Interviewer: What surface does this minibinder cover on its target, a glycosyltransferase from Acidithiobacillus ferrooxidans?

Designer: It covers a strand near the start of the target chain and the helices on either side. The structures and binding effects we discuss are all computed, and none is measured.

Interviewer: The target sequence is MTASIIVPCHNESGSLQTLYTRVRAVMDEAGEPWEMICVNDGSGDDTLLQLIALHHQDRRVRVIDLSRNFGKEAALTAGLDAAQGEAAIPLD

The 85-residue starting binder is MESILEKILKELKKQKGKLKKLKIKLISKNFAKFVSEDGSVQAYLFIDPDGGTIFAISPSKSEEDIDLLAELIKGVLEEFKKINQ

Predicted structure:
């Protein structure tokens, strides 16, 4: 069984590490393949930098960077497309 | 007990711990929404029995809310695994 965790992010620099740590703990306990697809929806803080750092720390974290804030619905759609087999190639 | 999602939600409602703080709305046979009373936790769950589970969760600065989201994911995955054994 594979699980995809989609996380729309807009100005979430204060919460990302804790969220990732808790999601990882649950998913590693489940013992199945998983991914965390974080969609940066035009953040004005260091959210994108933190997402990039998480990706380098754990490649199961995938990052989609939107060019500006489109809103939670559009960010969710982008994450759903990635979960359904579209490749997301994060930049180093 | 007609859908996998309905079976999962039935079992989640039996739990007395943190998950009882979530209001559950079944939107369709394969799609549900979870919201805390103050709206600070929102999650969506889509079930594809052949493709696995898809969660969409709202980040939060509250560790309490993050714990609740984590408990939701854990509970769903445990029940999904039991049904698909």
């Amino acid at each position: 069984m594979t699980a995809s965790i989609i996380v729309p992010c807009h100005n979430e620099s204060g919460s990302l590490q804790t969220l990732y740590t808790r999601v990882r703990a649950v998913m590693d306990e489940a013992g199945e393949p998983w991914e965390m697809i974080c969609v940066n929806d035009g953040s004005g803080d260091d959210t994108l930098l933190q997402l990039i750092a998480l990706h380098h720390q754990d490649r199961r974290v995938r990052v989609i960077d939107l060019s500006r804030n489109f809103g939670k619905e559009a960010a969710l759609t982008a994450g759903l497309d990635a979960a359904q087999g579209e490749a997301a190639i994060p930049l180093d | 007990m007609e859908s996998i999602l309905e079976k999962i939600l039935k079992e989640l409602k039996k739990q007395k711990g943190k998950l009882k703080k979530l209001k559950i709305k079944l939107i369709s046979k394969n799609f549900a929404k979870f919201v805390s009373e103050d709206g600070s936790v929102q999650a969506y769950l889509f079930i594809d029995p052949d493709g696995g589970t898809i969660f969409a969760i709202s980040p939060s600065k509250s560790e309490e809310d993050i714990d609740l989201l984590a408990e939701l994911i854990k509970g769903v995955l445990e029940e999904f695994k039991k049904i698909n054994q």

How do they meet?

Designer: The binder's fourth strand pairs with the target strand through backbone hydrogen bonds, while its second helix lies against the target helix running from T18 to A30. Each variant is compared with the template, the best design so far.

Interviewer: What happens with T53E and F55W?

Designer: Together they are predicted to impair binding severely. Both sit on the binder's pairing strand, where T53 bonds to the backbone of target T2 and S4, and F55 to that of S4 and I6 while resting against I5. The variant has no reliable pose. Added charge or bulk might disturb the pairing, but the two effects cannot be separated.

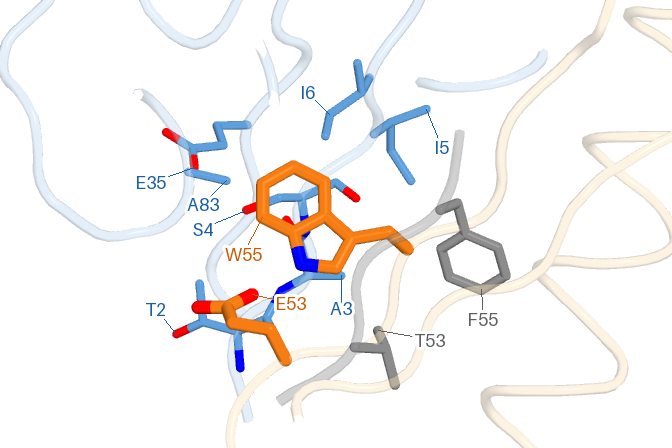
F55W and T53E laid onto the template's pose near target T2, S4, I5 and I6, with old side chains gray, new ones orange and target residues blue. These views use one predicted model apiece and draw its polar contacts as dashes; the text follows the consensus of the predictions, so the two can differ.

Interviewer: And F55Q with F80M?

Designer: That pair is predicted to impair binding. Binder Q55 keeps the backbone bonds and the contact with target I5, and M80, in the second helix, still meets target M1. Binder F31 even gains a contact with target L91. The contacts leave the loss unexplained, though polar glutamine may be a poor neighbor for I5.

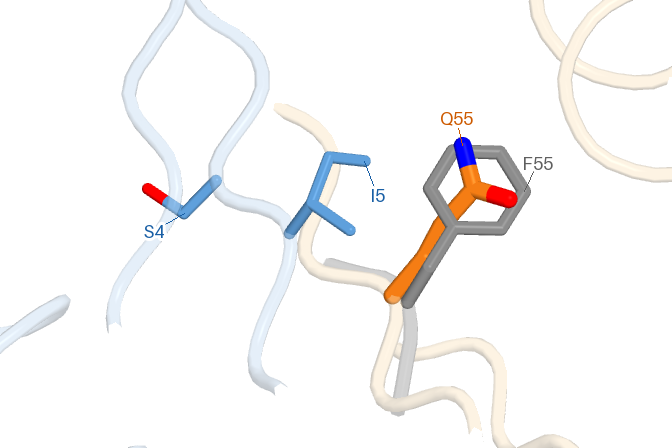
F55Q beside target S4 and I5.

Interviewer: What about L77D?

Designer: This edit alone is predicted to impair binding greatly. L77, in the binder's second helix, nestles against target M27, and with aspartate the complex cannot be placed with confidence. The likely cause is a short, charged side chain giving up water in a greasy spot that offers nothing in return.

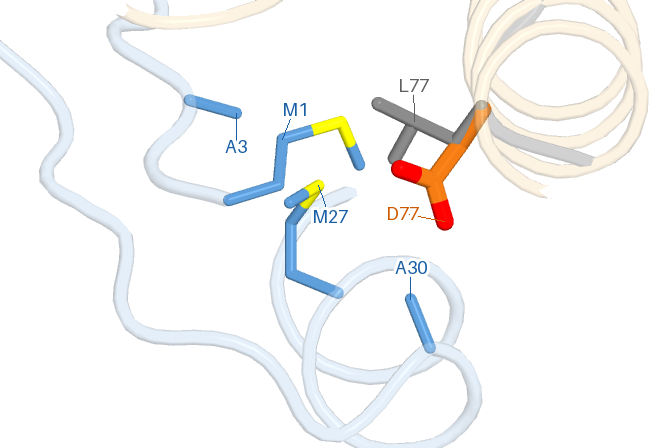
L77D laid onto the template's pose near target M27 and A30.

Interviewer: Suppose I57A is combined with L77Y.

Designer: Binding is predicted to be heavily impaired. Binder I57 reaches from the pairing strand to target I5, V7 and L19, and bonds to the backbone of I6. Alanine could leave a hollow there, while tyrosine could crowd target M27. With no dependable pose, either or both may be responsible.

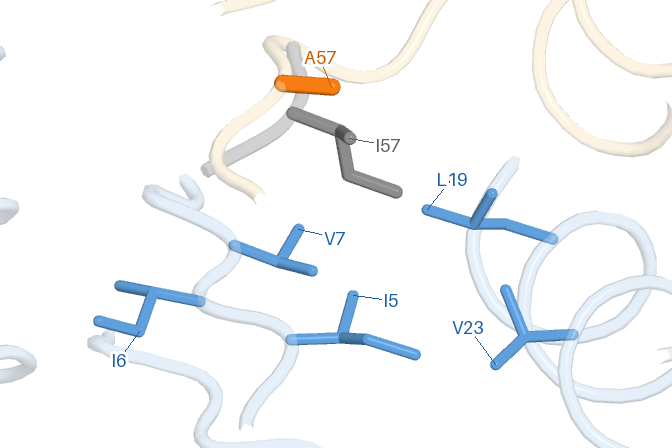
I57A among target I5, V7, L19 and V23.

Interviewer: How does K61L with F80Y fare?

Designer: It is predicted to impair binding sharply, and its placement is uncertain. The binder's loop residue K61 only grazes target S15 in the template, and F80 leans on target M1. One edit removes a charge and the other adds a hydroxyl, but those contacts do not explain so large a loss.

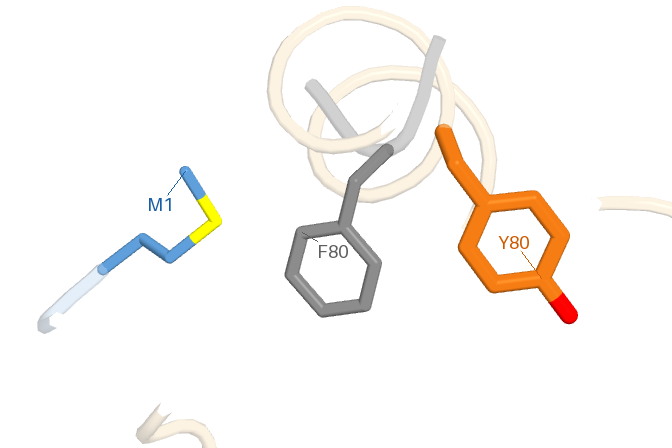
F80Y laid onto the template's pose beside target M1.

Interviewer: What does I73L do?

Designer: Binding is predicted to stay about the same. In the binder's second helix, I73 touches target I5 and V26, whereas leucine touches V26 and M27. Elsewhere, binder F46 gains target I89 and binder I54 loses target S4. An equally large hydrophobic side chain seems to trade contacts evenly, so the template keeps isoleucine.

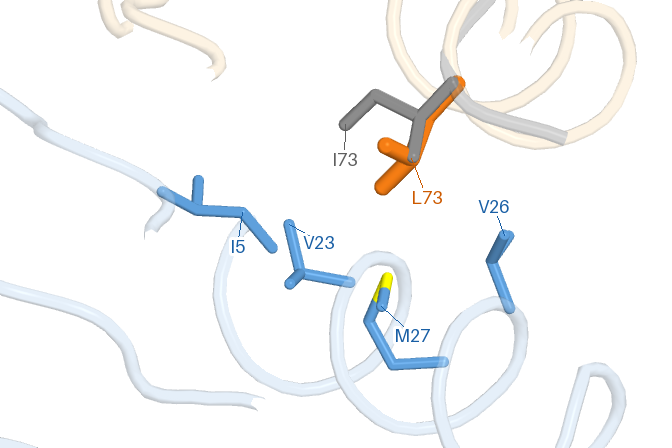
I73L among target I5, V23, V26 and M27.

Interviewer: And F55W paired with A70P?

Designer: The prediction is severely impaired binding, with no trustworthy pose. Binder A70 only brushes target R22 and V26, but it lies within the second helix, where proline removes a backbone hydrogen bond and can cause a kink. Tryptophan may also be too large beside target I5. It appears in both this variant and the first, though never alone.

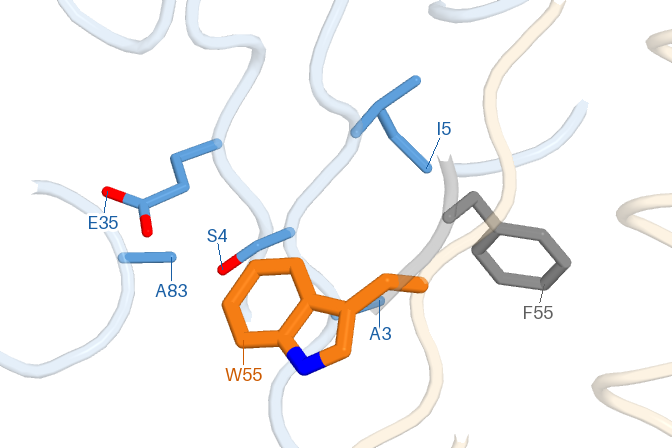
F55W laid onto the template's pose near target A3, S4 and I5.

Interviewer: What comes of E63R and K74R?

Designer: They are predicted to impair binding drastically. Both lie in the binder's second helix, where E63 sits at the fringe of target T18 and R22, and K74 forms a salt bridge with target E29. Arginine at 63 could repel R22, while the edit at 74 preserves the charge. That is only an inference, since the variant has no convincing pose.

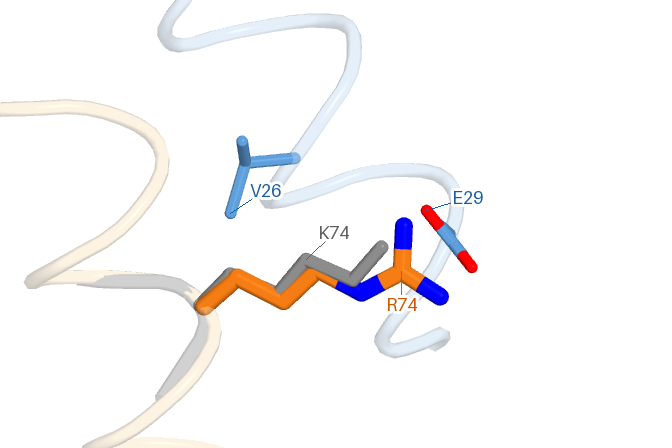
K74R laid onto the template's pose near target V26 and E29.

Interviewer: What about T53L?

Designer: It is predicted to improve binding greatly. Binder L53 keeps threonine's backbone bonds to target T2 and S4, and adds side-chain packing against A3. Leucine is longer and wholly nonpolar, so it probably covers that small hydrophobic residue and helps shelter the strand pairing from water. This variant becomes the template.

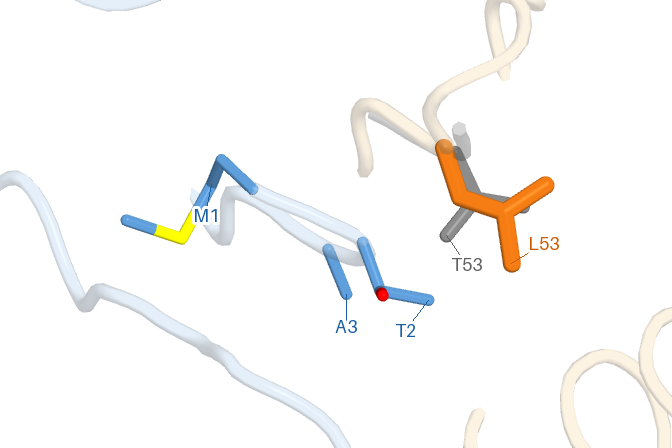
T53L beside target M1, T2 and A3.

Interviewer: On that template, what does F55I do?

Designer: Little change in binding is predicted. Isoleucine preserves the backbone bonds to target S4 and I6 and the packing against I5, so an aromatic ring appears unnecessary here. Binder Y44 picks up target L76, and binder A56 picks up I6, without a net benefit. F55 stays.

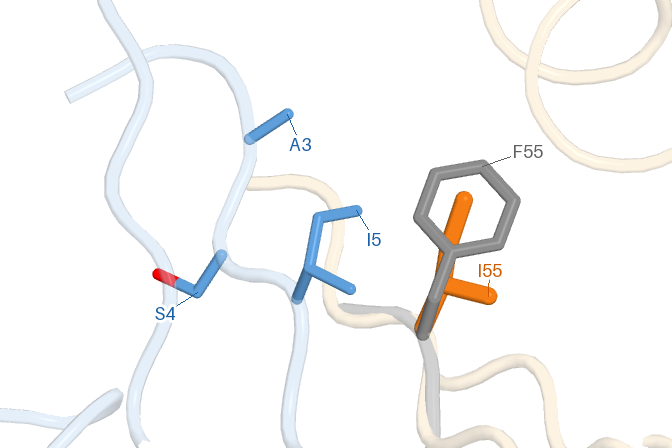
F55I beside target A3, S4 and I5.

Interviewer: And I54F?

Designer: That edit is predicted to impair binding. Binder I54 points from the other face of the pairing strand toward target I6, L80 and A83. Phenylalanine retains those and also reaches S4 and Q84. Touching more residues need not mean fitting better, and the ring may be too bulky for this space.

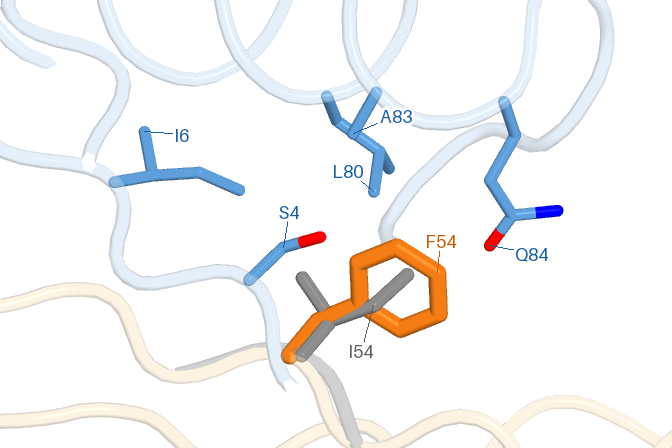
I54F among target S4, I6, L80, A83 and Q84.

Interviewer: What is the effect of E37K?

Designer: It is predicted to leave binding essentially unchanged. Neither residue in this binder loop makes lasting contact with the target, which probably explains why reversing the charge matters so little. The edit is not kept.

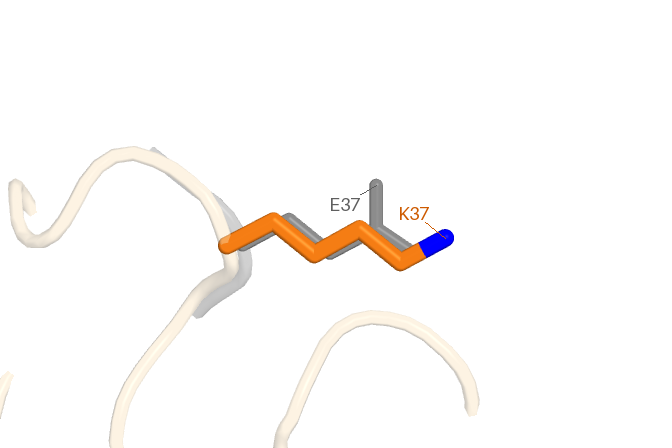
E37K, with no target residue close enough to be drawn.

Interviewer: How about K81R?

Designer: Predicted binding holds about level. K81, late in the binder's second helix, hydrogen-bonds to the backbone of target A30 and lies against E32. Arginine keeps that bond and forms a salt bridge with E32. Such bridges often add little where water competes for the charges, which may apply here. Lysine remains.

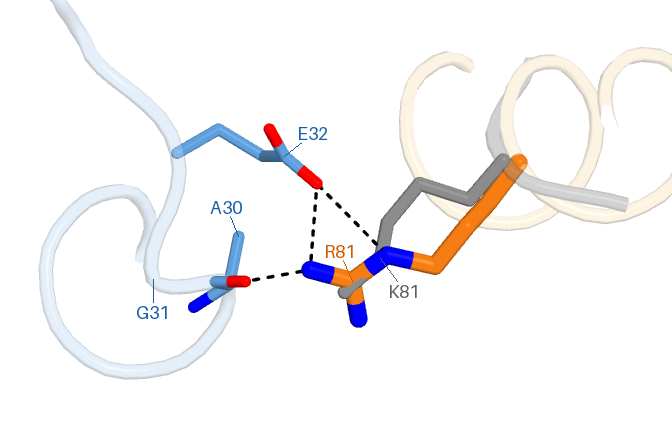
K81R near target A30, G31 and E32.

Interviewer: What happens with L26Q and D48K?

Designer: The pair is predicted to improve binding. Position 26, in the binder's first strand, has no stable target contact before or after. In its third strand, D48 skims target Q84, and lysine skims M1 and A83 as well. Meanwhile, a salt bridge between binder E63 and target R22 disappears. These contacts do not account for the gain, and neither edit can be credited alone. Both enter the template.

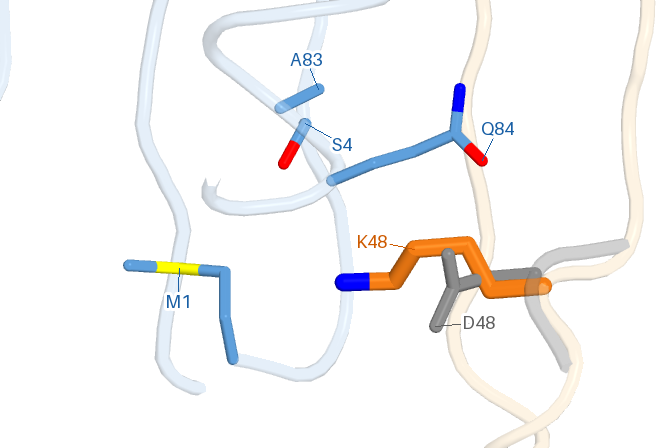
D48K near target M1, S4, A83 and Q84.

Interviewer: And I54V with I73V?

Designer: They are predicted to have no appreciable effect on binding. Binder V54 holds target I6 and A83 but loses L80, V73 only grazes target I5, V26 and M27, and binder I57 loses target V7. In exchange, binder K48 bonds to the backbone of A83, E63 regains its bridge to R22, and L77 meets A30. Those gains may offset the looser packing. Both isoleucines stay.

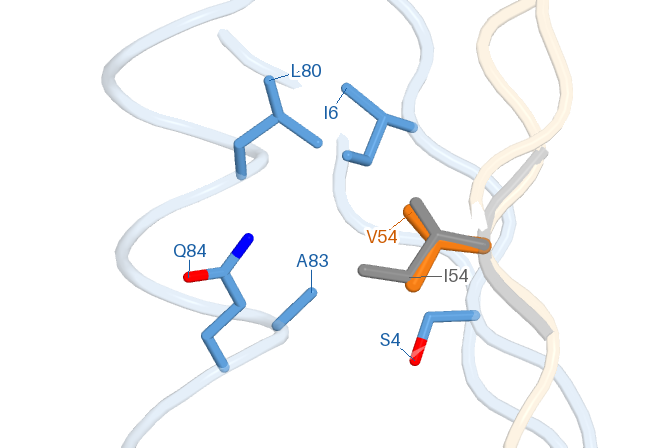
I54V among target I6, L80 and A83.

Interviewer: What do I4E and F55L do?

Designer: Again, binding is predicted to be much the same. Position 4, in the binder's first helix, stays clear of the target. L55 maintains the backbone bonds and the contact with target I5, consistent with several hydrophobic shapes serving there. Neither edit is adopted.

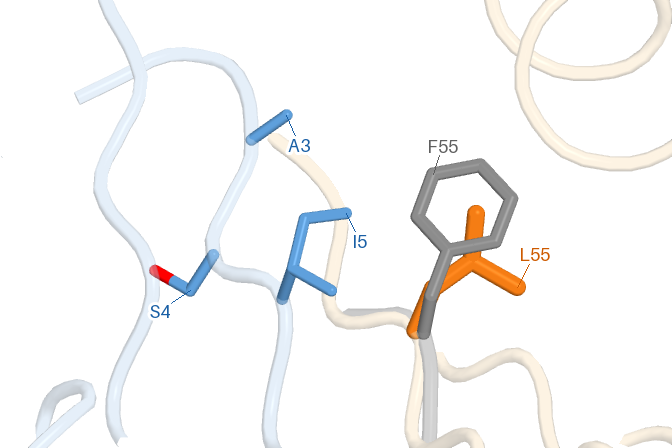
F55L beside target A3, S4 and I5.

Interviewer: What about I47V?

Designer: No real shift in binding is predicted. This residue in the binder's third strand has no sustained target contact in either form. Its neighbor F46 loses contact with target L80, at no evident cost, and the template stands.

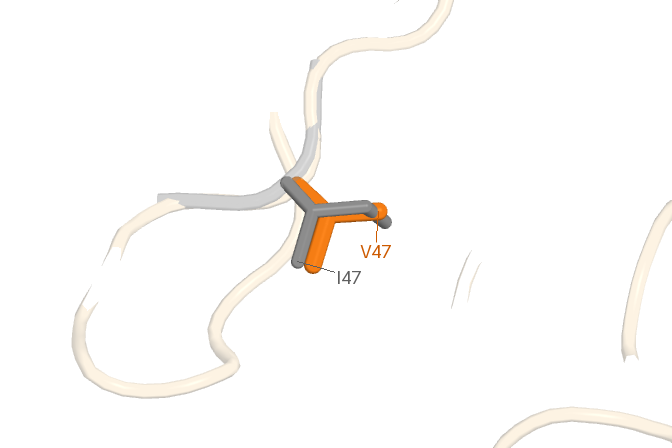
I47V, with no target residue near enough to be drawn.

Interviewer: Which design is best overall?

Designer: The one carrying T53L, L26Q and D48K. It is predicted to improve binding greatly over the start, and its interface is modelled with confidence.

Its sequence is MESILEKILKELKKQKGKLKKLKIKQISKNFAKFVSEDGSVQAYLFIKPDGGLIFAISPSKSEEDIDLLAELIKGVLEEFKKINQ

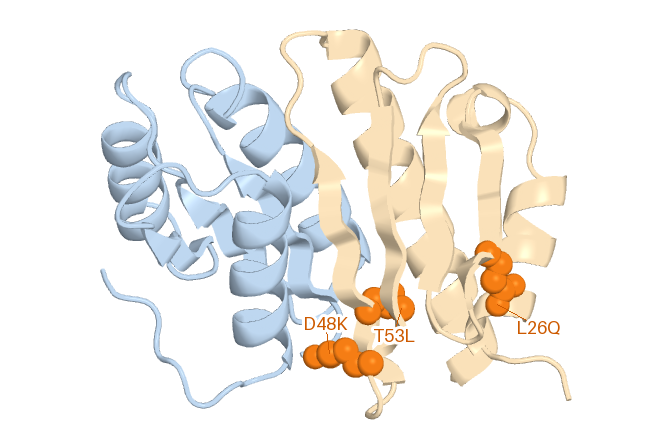
The final complex, with the target pale blue, the binder pale orange and side chains that differ from the start as orange spheres.

Interviewer: So what does this target want from a binder?

Designer: The predictions favor a strand that pairs with the backbone of target T2, S4 and I6 and carries hydrophobic side chains on both faces. Leucine at binder 53, covering target A3, is the clearest single gain. Position 54 suits isoleucine over phenylalanine, position 55 accepts phenylalanine, isoleucine or leucine against target I5, and I57 fills the space by target I5, V7 and L19.

Alongside, they favor a helix with nonpolar I66, I73 and L77 facing target L19, V26 and M27, with some latitude in shape at 73. Binder D67 and K81 supply polar contacts to target R22 and A30, and Q26 and K48 are favored as a pair.

The plainest things to avoid are aspartate at binder 77 and a bulky ring at 54. Glutamate at 53, tryptophan or glutamine at 55, alanine at 57, arginine at 63 and proline at 70 are also suspect, though each appears only alongside another edit.